A phenylalanine on a helix of this target, a bacterial peroxiredoxin, presented its ring to the binder from a stretch of alanines and other nonpolar residues, bordered by lysines and aspartates. The binder was a helical miniprotein of 68 residues.

Target sequence: MANKLFMMLQNTTPSNPHALGAPFFQAAAAATMDYEVEVVLTADAGLLMKKGVAENLRVKEGSPKSVYDFIKDAYDAGVVFKVCTPALELNNFTKDDLIEECSGVVGGAYVVEMVMDDDVKTLSY

Starting binder: SRREEVRELARGATFEQQVLIIEAGPLLKKMEDDPEVAEIERQMIAAKNAGDLARMEALVERLKRLNQ

Here is the predicted structure of the unmutated complex.
């Protein structure tokens, strides 16, 4: 029985703010259920891991909570966040620009390894 | 079990309720062995089912105080 959730965020981007709640709510819920939870952000979704970005994003205009608050709550529940190398290159930022909640950078082969692992369930946004 | 309780807490939750649930989650997990926290979790589920957002907010603040 799989005990790990791997979530790949590619289309969960700053340009579509209504999409920025559910992935973090679901990742946090899974971590609170004691599943191992890892979220990898690639393409423009990787901007959510750049300092100064998520704290200025809200799913709903006027909401008192930012997307960064959701990321922090998920992190505090045990969610591991990583970004893909292309996200850094395409959006012109470096590892030093990452928020504290992001534990590192991975390549495309890592994503394939996770998707092909029978002990891992995957979900893509 | 924790999985069952988290499932019940999240079931049918509105966006505004989910904002409070994600905030509560790590606190409920961290302090899961405290009988007072177990009671707060039951009250959170009841408040969610009743649509009582103000009560949910108060319960989250109570969790934060217990964590201090």
């Amino acid at each position: 029985m799989a005990n790990k959730l791997f979530m790949m965020l590619q289309n969960t981007t700053p340009s579509n703010p209504h999409a920025l709640g559910a992935p973090f709510f679901q990742a946090a819920a899974a971590a609170t259920m004691d599943y191992e939870v890892e979220v990898v952000l690639t393409a423009d979704a990787g901007l959510l891991m750049k300092k100064g970005v998520a704290e200025n994003l809200r799913v709903k205009e006027g909401s008192p909570k930012s997307v960064y608050d959701f990321i922090k709550d998920a992190y505090d529940a045990g969610v591991v966040f990583k970004v893909c190398t292309p996200a850094l290159e395409l959006n012109n930022f470096t590892k030093d620009d990452l928020i504290e909640e992001c534990s590192g950078v991975v390549g495309g082969a890592y994503v394939v390894e996770m998707v092909m692992d029978d002990d891992v369930k995957t979900l893509s946004y | 079990s924790r999985r069952e309780e988290v499932r019940e807490l999240a079931r049918g939750a509105t966006f505004e309720q989910q904002v409070l649930i994600i905030e509560a989650g790590p606190l409920l997990k961290k302090m899961e062995d405290d009988p007072e926290v177990a009671e707060i979790e039951r009250q959170m589920i009841a408040a969610k089912n009743a649509g009582d957002l103000a009560r949910m907010e108060a319960l989250v603040e109570r969790l934060k105080r217990l964590n201090q």

Every structure and binding effect described here was predicted by computation, and none was measured. Each mutant was made from the working design, the best one up to that point, and compared with it. Substitutions always refer to the binder.

## Mutant 1: P26Y+K29N

Both positions lay in the binder's second helix. P26 rested against target D76 and A77, while K29 touched target T32, formed a salt bridge with D34 and hydrogen-bonded to the backbone of A31 and A77. The predicted effect was strongly negative, and no reliable complex emerged. Tyrosine may have been too bulky, or asparagine too short to replace the lysine.

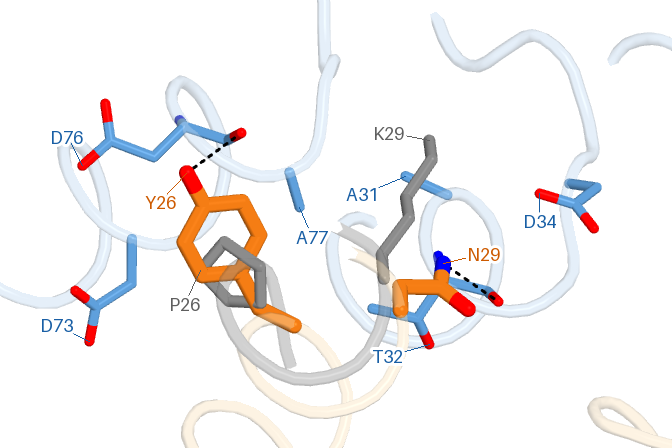
P26Y+K29N near target A31, D34, D76 and A77, with old side chains gray, new ones orange and target residues blue. These views use one predicted model apiece and draw its polar contacts as dashes; only those that persist from model to model count as bonds in the text.

## Mutant 2: E16K

E16, also in the second helix, formed a salt bridge with target K60. Reversing its charge had a large negative predicted effect and left the binder's placement uncertain. An attraction had presumably become a repulsion between two lysines.

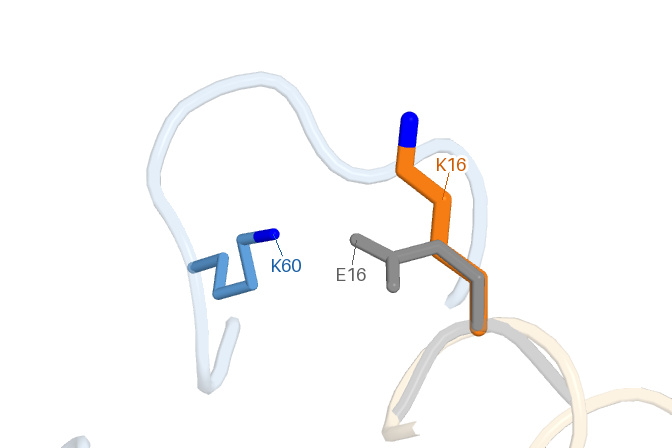
E16K beside target K60, overlaid on the working design's pose.

## Mutant 3: V6T

In the first helix, V6 packed against target A29, T32 and M33. Although threonine is similar in shape, the predicted effect was strongly negative. T6 kept those neighbors, but elsewhere binder R3 lost its hydrogen bond to target N3, and binder I22 lost contact with target F24. A hydroxyl probably suited this largely nonpolar patch less well than a methyl group.

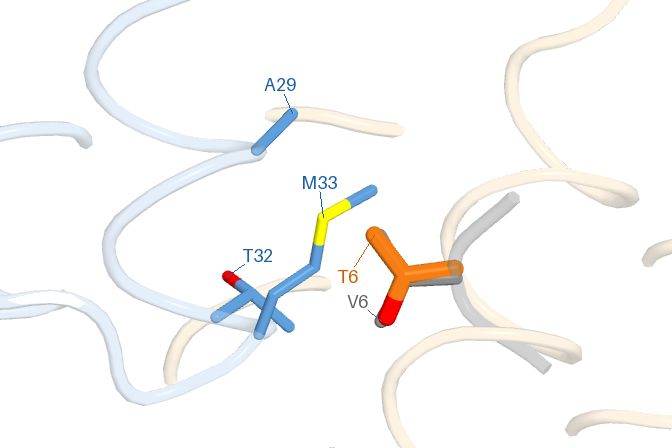
V6T against target A29, T32 and M33.

## Mutant 4: P26R

The proline beside target D76 and A77 was now replaced on its own. The predicted effect was negative by a wide margin, with no dependable binding mode. Arginine might in principle pair with the aspartate, but the position apparently needed proline's compactness or its influence on the helix.

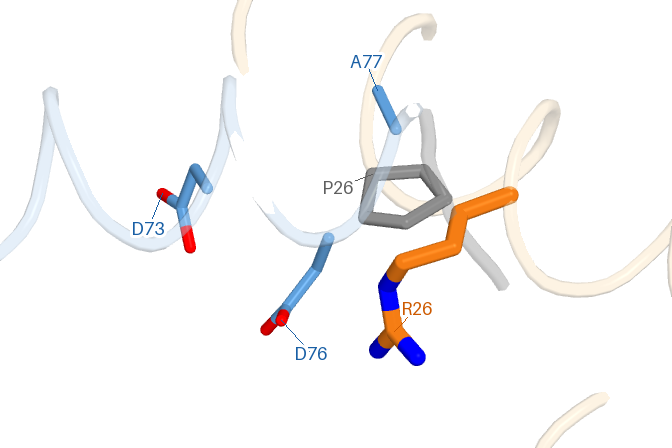
P26R near target D73, D76 and A77.

## Mutant 5: V6H+I22W

V6 lay against target A29, T32 and M33, and I22, in the second helix, nestled among target F24, F25, A28, F70 and D73. Together the substitutions had a strongly negative predicted effect. The binder could not be placed with confidence, and either ring could have overfilled its space.

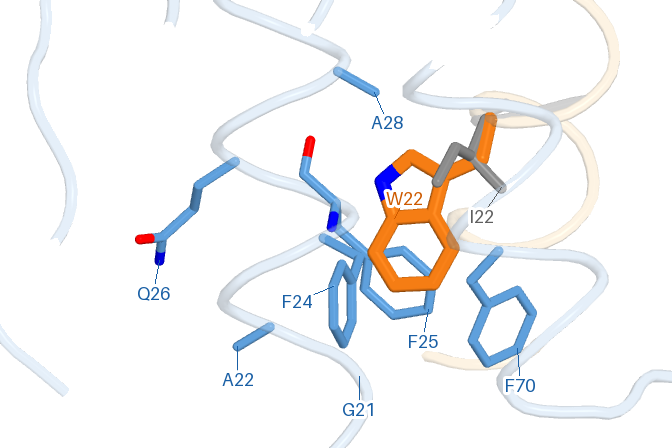
I22W among target F24, F25, A28 and F70, overlaid on the working design's pose.

## Mutant 6: R3Y+K29Y

R3, in the first helix, packed against target M33 and Y35 and hydrogen-bonded to N3, Y35 and the M33 backbone. Binder K29 engaged target D34 and nearby backbone. The predicted effect was large and negative, and the complex was poorly defined. Two flexible, charged hydrogen-bond donors had gone at once, so their shares of the loss could not be separated.

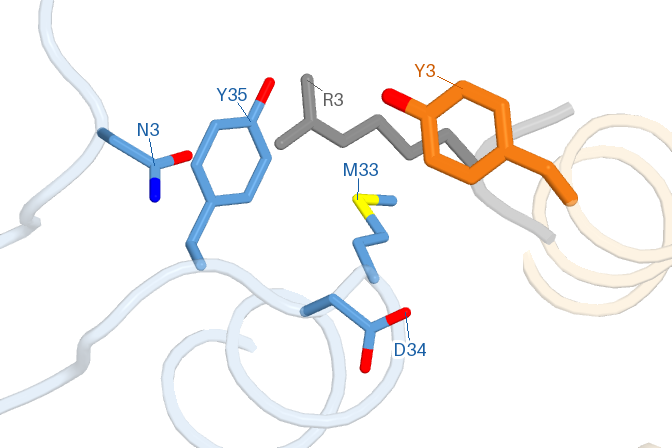
R3Y near target N3, M33 and Y35, overlaid on the working design's pose.

## Mutant 7: V6L

Leucine offered a slightly larger hydrocarbon where valine met target A29, T32 and M33. This had a strongly negative predicted effect and gave no credible docked structure. Taken with V6T, it suggested that the position depended on valine's size and shape as well as its nonpolar character.

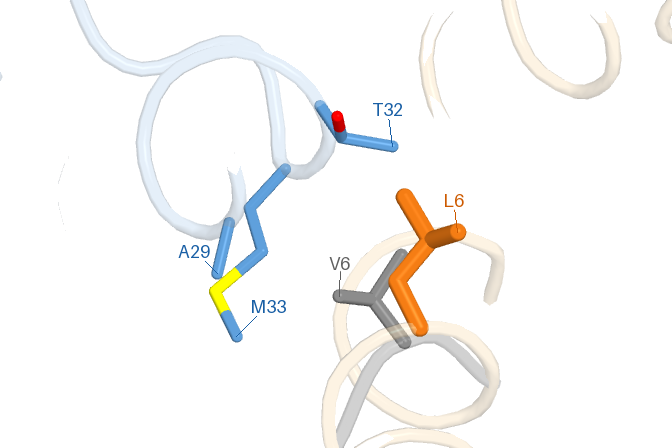
V6L against target A29, T32 and M33, overlaid on the working design's pose.

## Mutant 8: E23Q

E23, in the second helix, made a salt bridge with target K65. Exchanging the acid for its amide had a large negative predicted effect, and the binding mode became uncertain. Because glutamine has nearly the same dimensions, the missing charge was the likely cause.

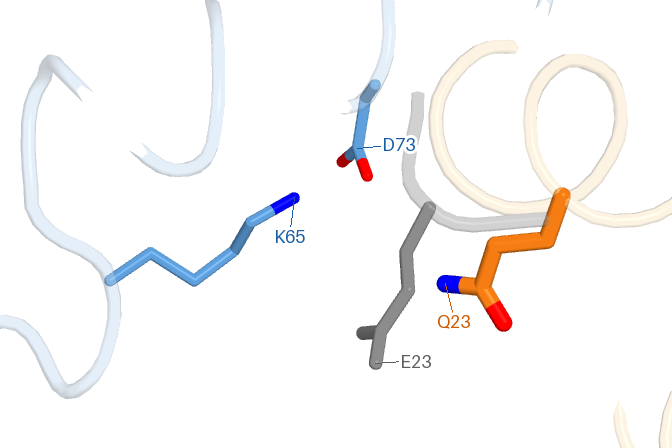
E23Q near target K65 and D73.

## Mutant 9: I22M

I22 occupied the hollow formed by target F24, F25, A28, F70 and D73. With methionine, the predicted effect was positive, and this mutant became the working design. M22 touched the same residues, although binder R3 lost its hydrogen bond to target Y35 and binder V6 drew away from target A29. The contacts did not explain the gain, but a flexible, unbranched chain may have fitted better between the aromatic rings.

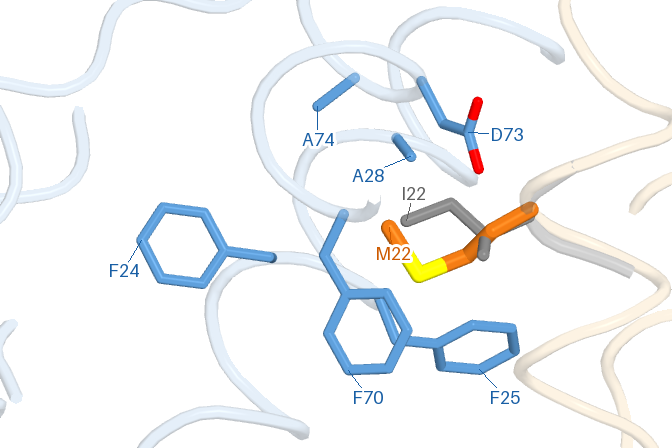
I22M among target F24, F25, A28, F70 and D73.

## Mutant 10: R2Y

In the new working design, R2 of the first helix hydrogen-bonded to the backbone of target T32 and formed a salt bridge with D34. The predicted effect of tyrosine was strongly negative. Y2 packed against T32 but made neither polar interaction, and binder M22 gained a contact with target A74. In this sequence, the added packing apparently could not make up for the lost bonds.

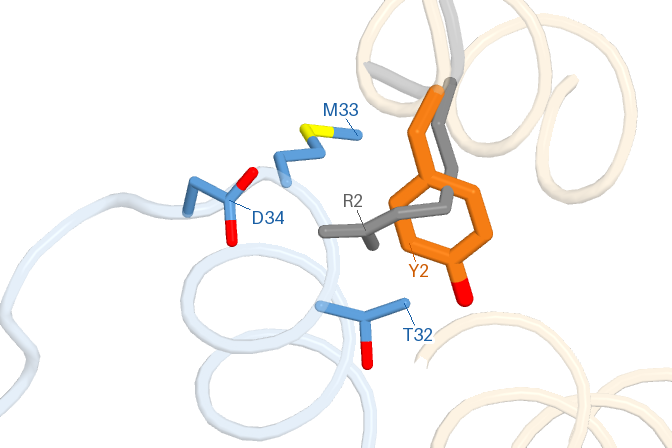
R2Y beside target T32, M33 and D34.

## Mutant 11: R3F+F15V

R3 engaged target N3, M33 and Y35, while F15, in the second helix, lay against target V59, K60 and F70. The pair had a large negative predicted effect, with no trustworthy complex. Phenylalanine could not supply the arginine's hydrogen bonds, and valine would cover less surface than the ring. Either loss might have been responsible.

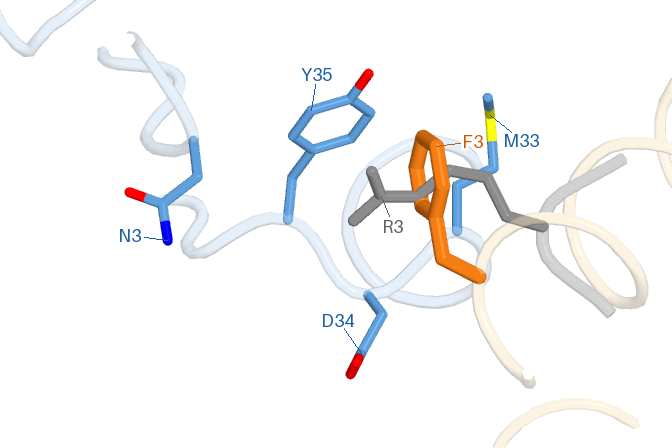
R3F near target N3, M33, D34 and Y35.

## Mutant 12: V19H+I21L

In the second helix, V19 touched target K65 and F70, and I21 touched target F25. The predicted effect was again strongly negative, and the binder found no well-defined position. A larger, polar histidine seemed the likelier disturbance, but neither substitution was tested alone.

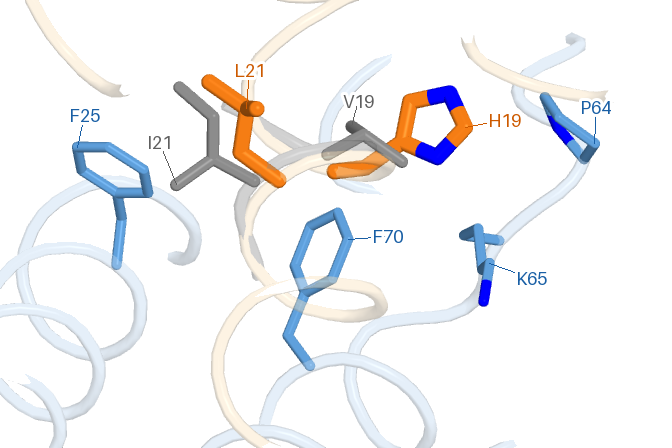
V19H+I21L near target F25, K65 and F70.

## Mutant 13: E23D

E23 both packed against target K65 and paired with its charge. Shortening the acid had a large negative predicted effect. D23 kept both interactions but sat close to target D73, and binder K29 lost its hydrogen bond to the backbone of target A77, though R3 and V6 regained earlier contacts. Glutamate's extra length probably let it reach the lysine while avoiding the neighboring acid.

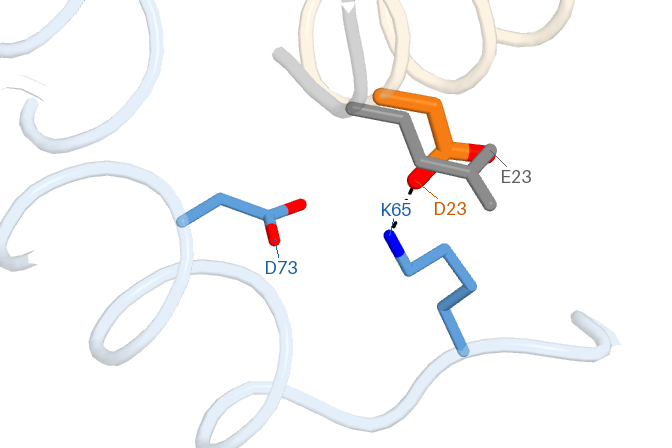
E23D between target K65 and D73.

## Mutant 14: F15T

This time the ring lying against target V59, K60 and F70 was replaced alone. The predicted effect proved strongly negative, and no convincing complex formed. Threonine, small and partly polar, was probably unable to span the surface that phenylalanine had covered.

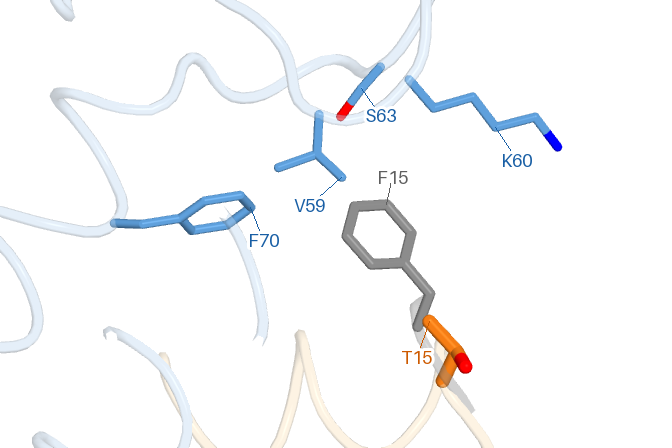
F15T near target V59, K60, S63 and F70.

## Mutant 15: R3L+E16R

R3 hydrogen-bonded to target N3 and the M33 backbone, and E16 paired with target K60. Replacing both had a large negative predicted effect and left the docking unresolved. Arginine facing K60 recalled the charge reversal of E16K, although the loss of the R3 hydrogen bonds could also have contributed.

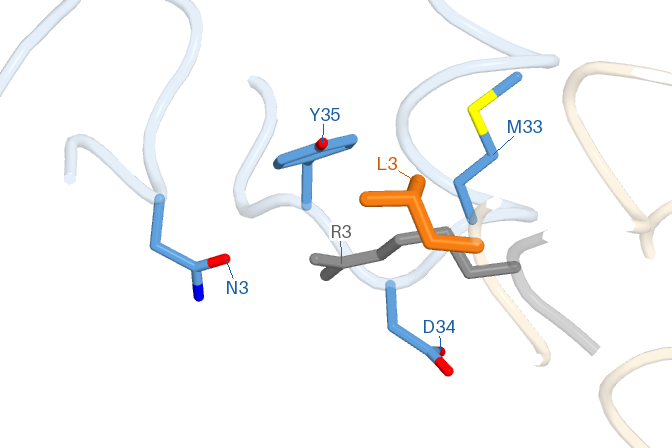
R3L near target N3, M33 and Y35, overlaid on the working design's pose.

## Mutant 16: A10V+E32R

A10, in the first helix, touched target F25, and E32, in a binder loop, sat near the like charge of target D34. The predicted effect was positive, and both substitutions joined M22 in the working design. V10 reached target A29 as well as F25, and R32 formed a salt bridge with D34. Fuller packing and a repulsion turned into an attraction were both plausible causes, and neither was isolated.

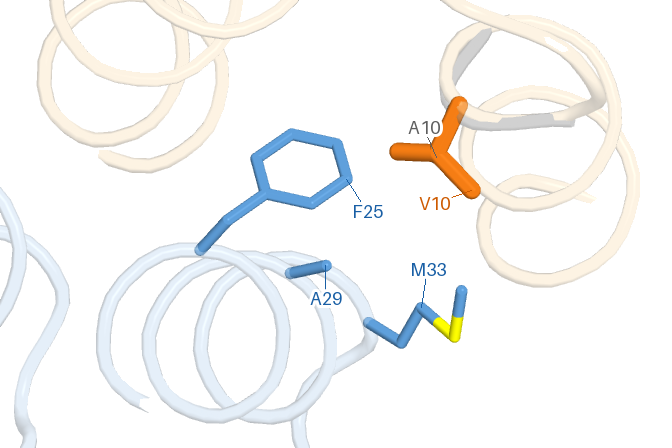
A10V against target F25, A29 and M33.

## Mutant 17: R3M

R3 still packed against target M33 and Y35 while hydrogen-bonding to N3 and the M33 backbone. Methionine had a negative predicted effect. M3 preserved the packing without the hydrogen bonds, and target F25 lost contact with binder V10 and I21 while gaining F15. Arginine's polar tip thus seemed to contribute something that a long nonpolar chain could not.

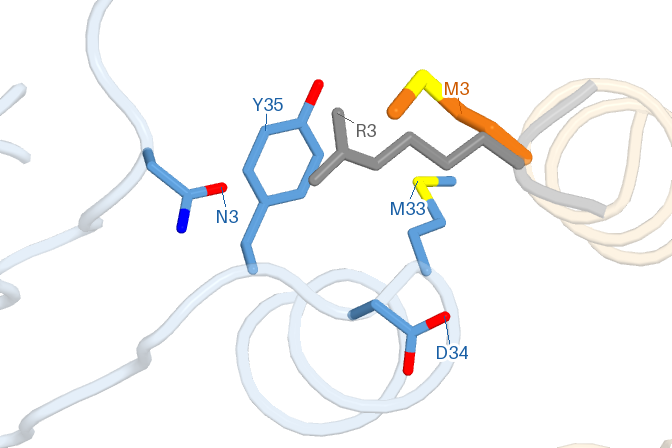
R3M near target N3, M33, D34 and Y35.

## Mutant 18: R2Y

This substitution was tried again, now with V10 and R32 present. As before, R2 bonded to the backbone of target T32 and paired with D34. Here the predicted effect was positive, and Y2 entered the working design. The tyrosine packed against T32 and kept the backbone hydrogen bond, while binder V10 gained contact with target M33. With binder R32 now serving D34, the charge of R2 may have become dispensable.

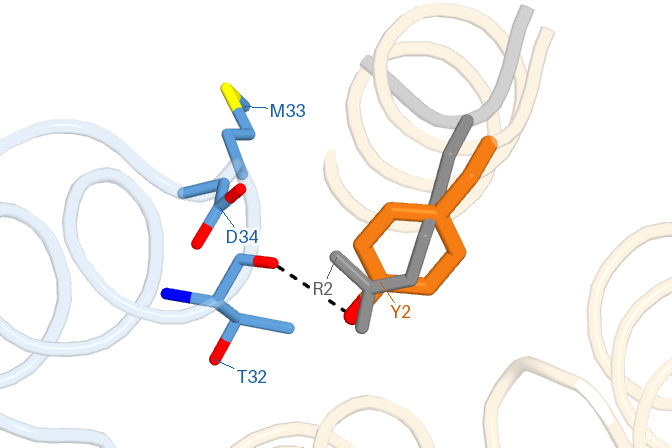
R2Y beside target T32, M33 and D34.

## Mutant 19: E16D

E16 remained the salt-bridge partner of target K60. With aspartate, the predicted effect was essentially neutral, and the working design kept its glutamate. D16 maintained the bridge, while binder V10 lost its contact with target M33. Charge appeared to matter more than length here, unlike at binder position 23.

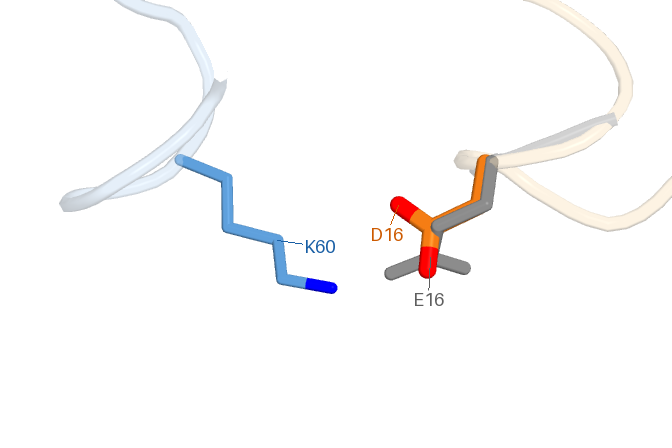
E16D beside target K60.

## What the target favored

The best design overall was mutant 18, carrying R2Y+A10V+I22M+E32R. Its interface was modelled with confidence, and its predicted binding was far better than that of the starting binder.

Final binder: SYREEVRELVRGATFEQQVLIMEAGPLLKKMRDDPEVAEIERQMIAAKNAGDLARMEALVERLKRLNQ

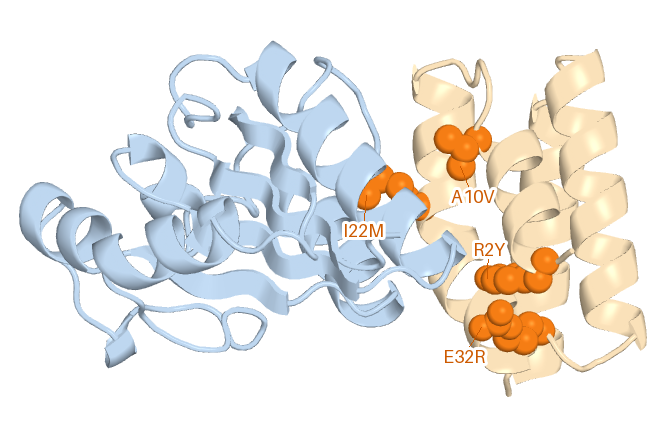
The final complex, with the target pale blue, the binder pale orange and side chains that differ from the start as orange spheres.

The predictions favored a closely fitted nonpolar center around target F25. Methionine at binder position 22 suited the hollow among target F24, F25, A28 and F70, and valines at binder positions 6 and 10 covered the stretch from target F25 to M33. Binder F15 lay against target V59, K60 and F70, and the compact P26 against target D76 and A77.

Around this center, they favored complementary charges: either acid at binder position 16 for target K60, glutamate specifically at 23 for target K65, and the basic K29 and R32 for target D34, though these last two were never varied alone. Arginine was preferred at binder position 3, where it hydrogen-bonded to the target backbone. Tyrosine at position 2 was favored only once V10 and R32 were present.

The changes to avoid, according to the predictions, were a larger or more polar residue at binder position 6, a small one at 15, a positive charge at 16, a neutral or shortened side chain at 23, and a bulky replacement for P26.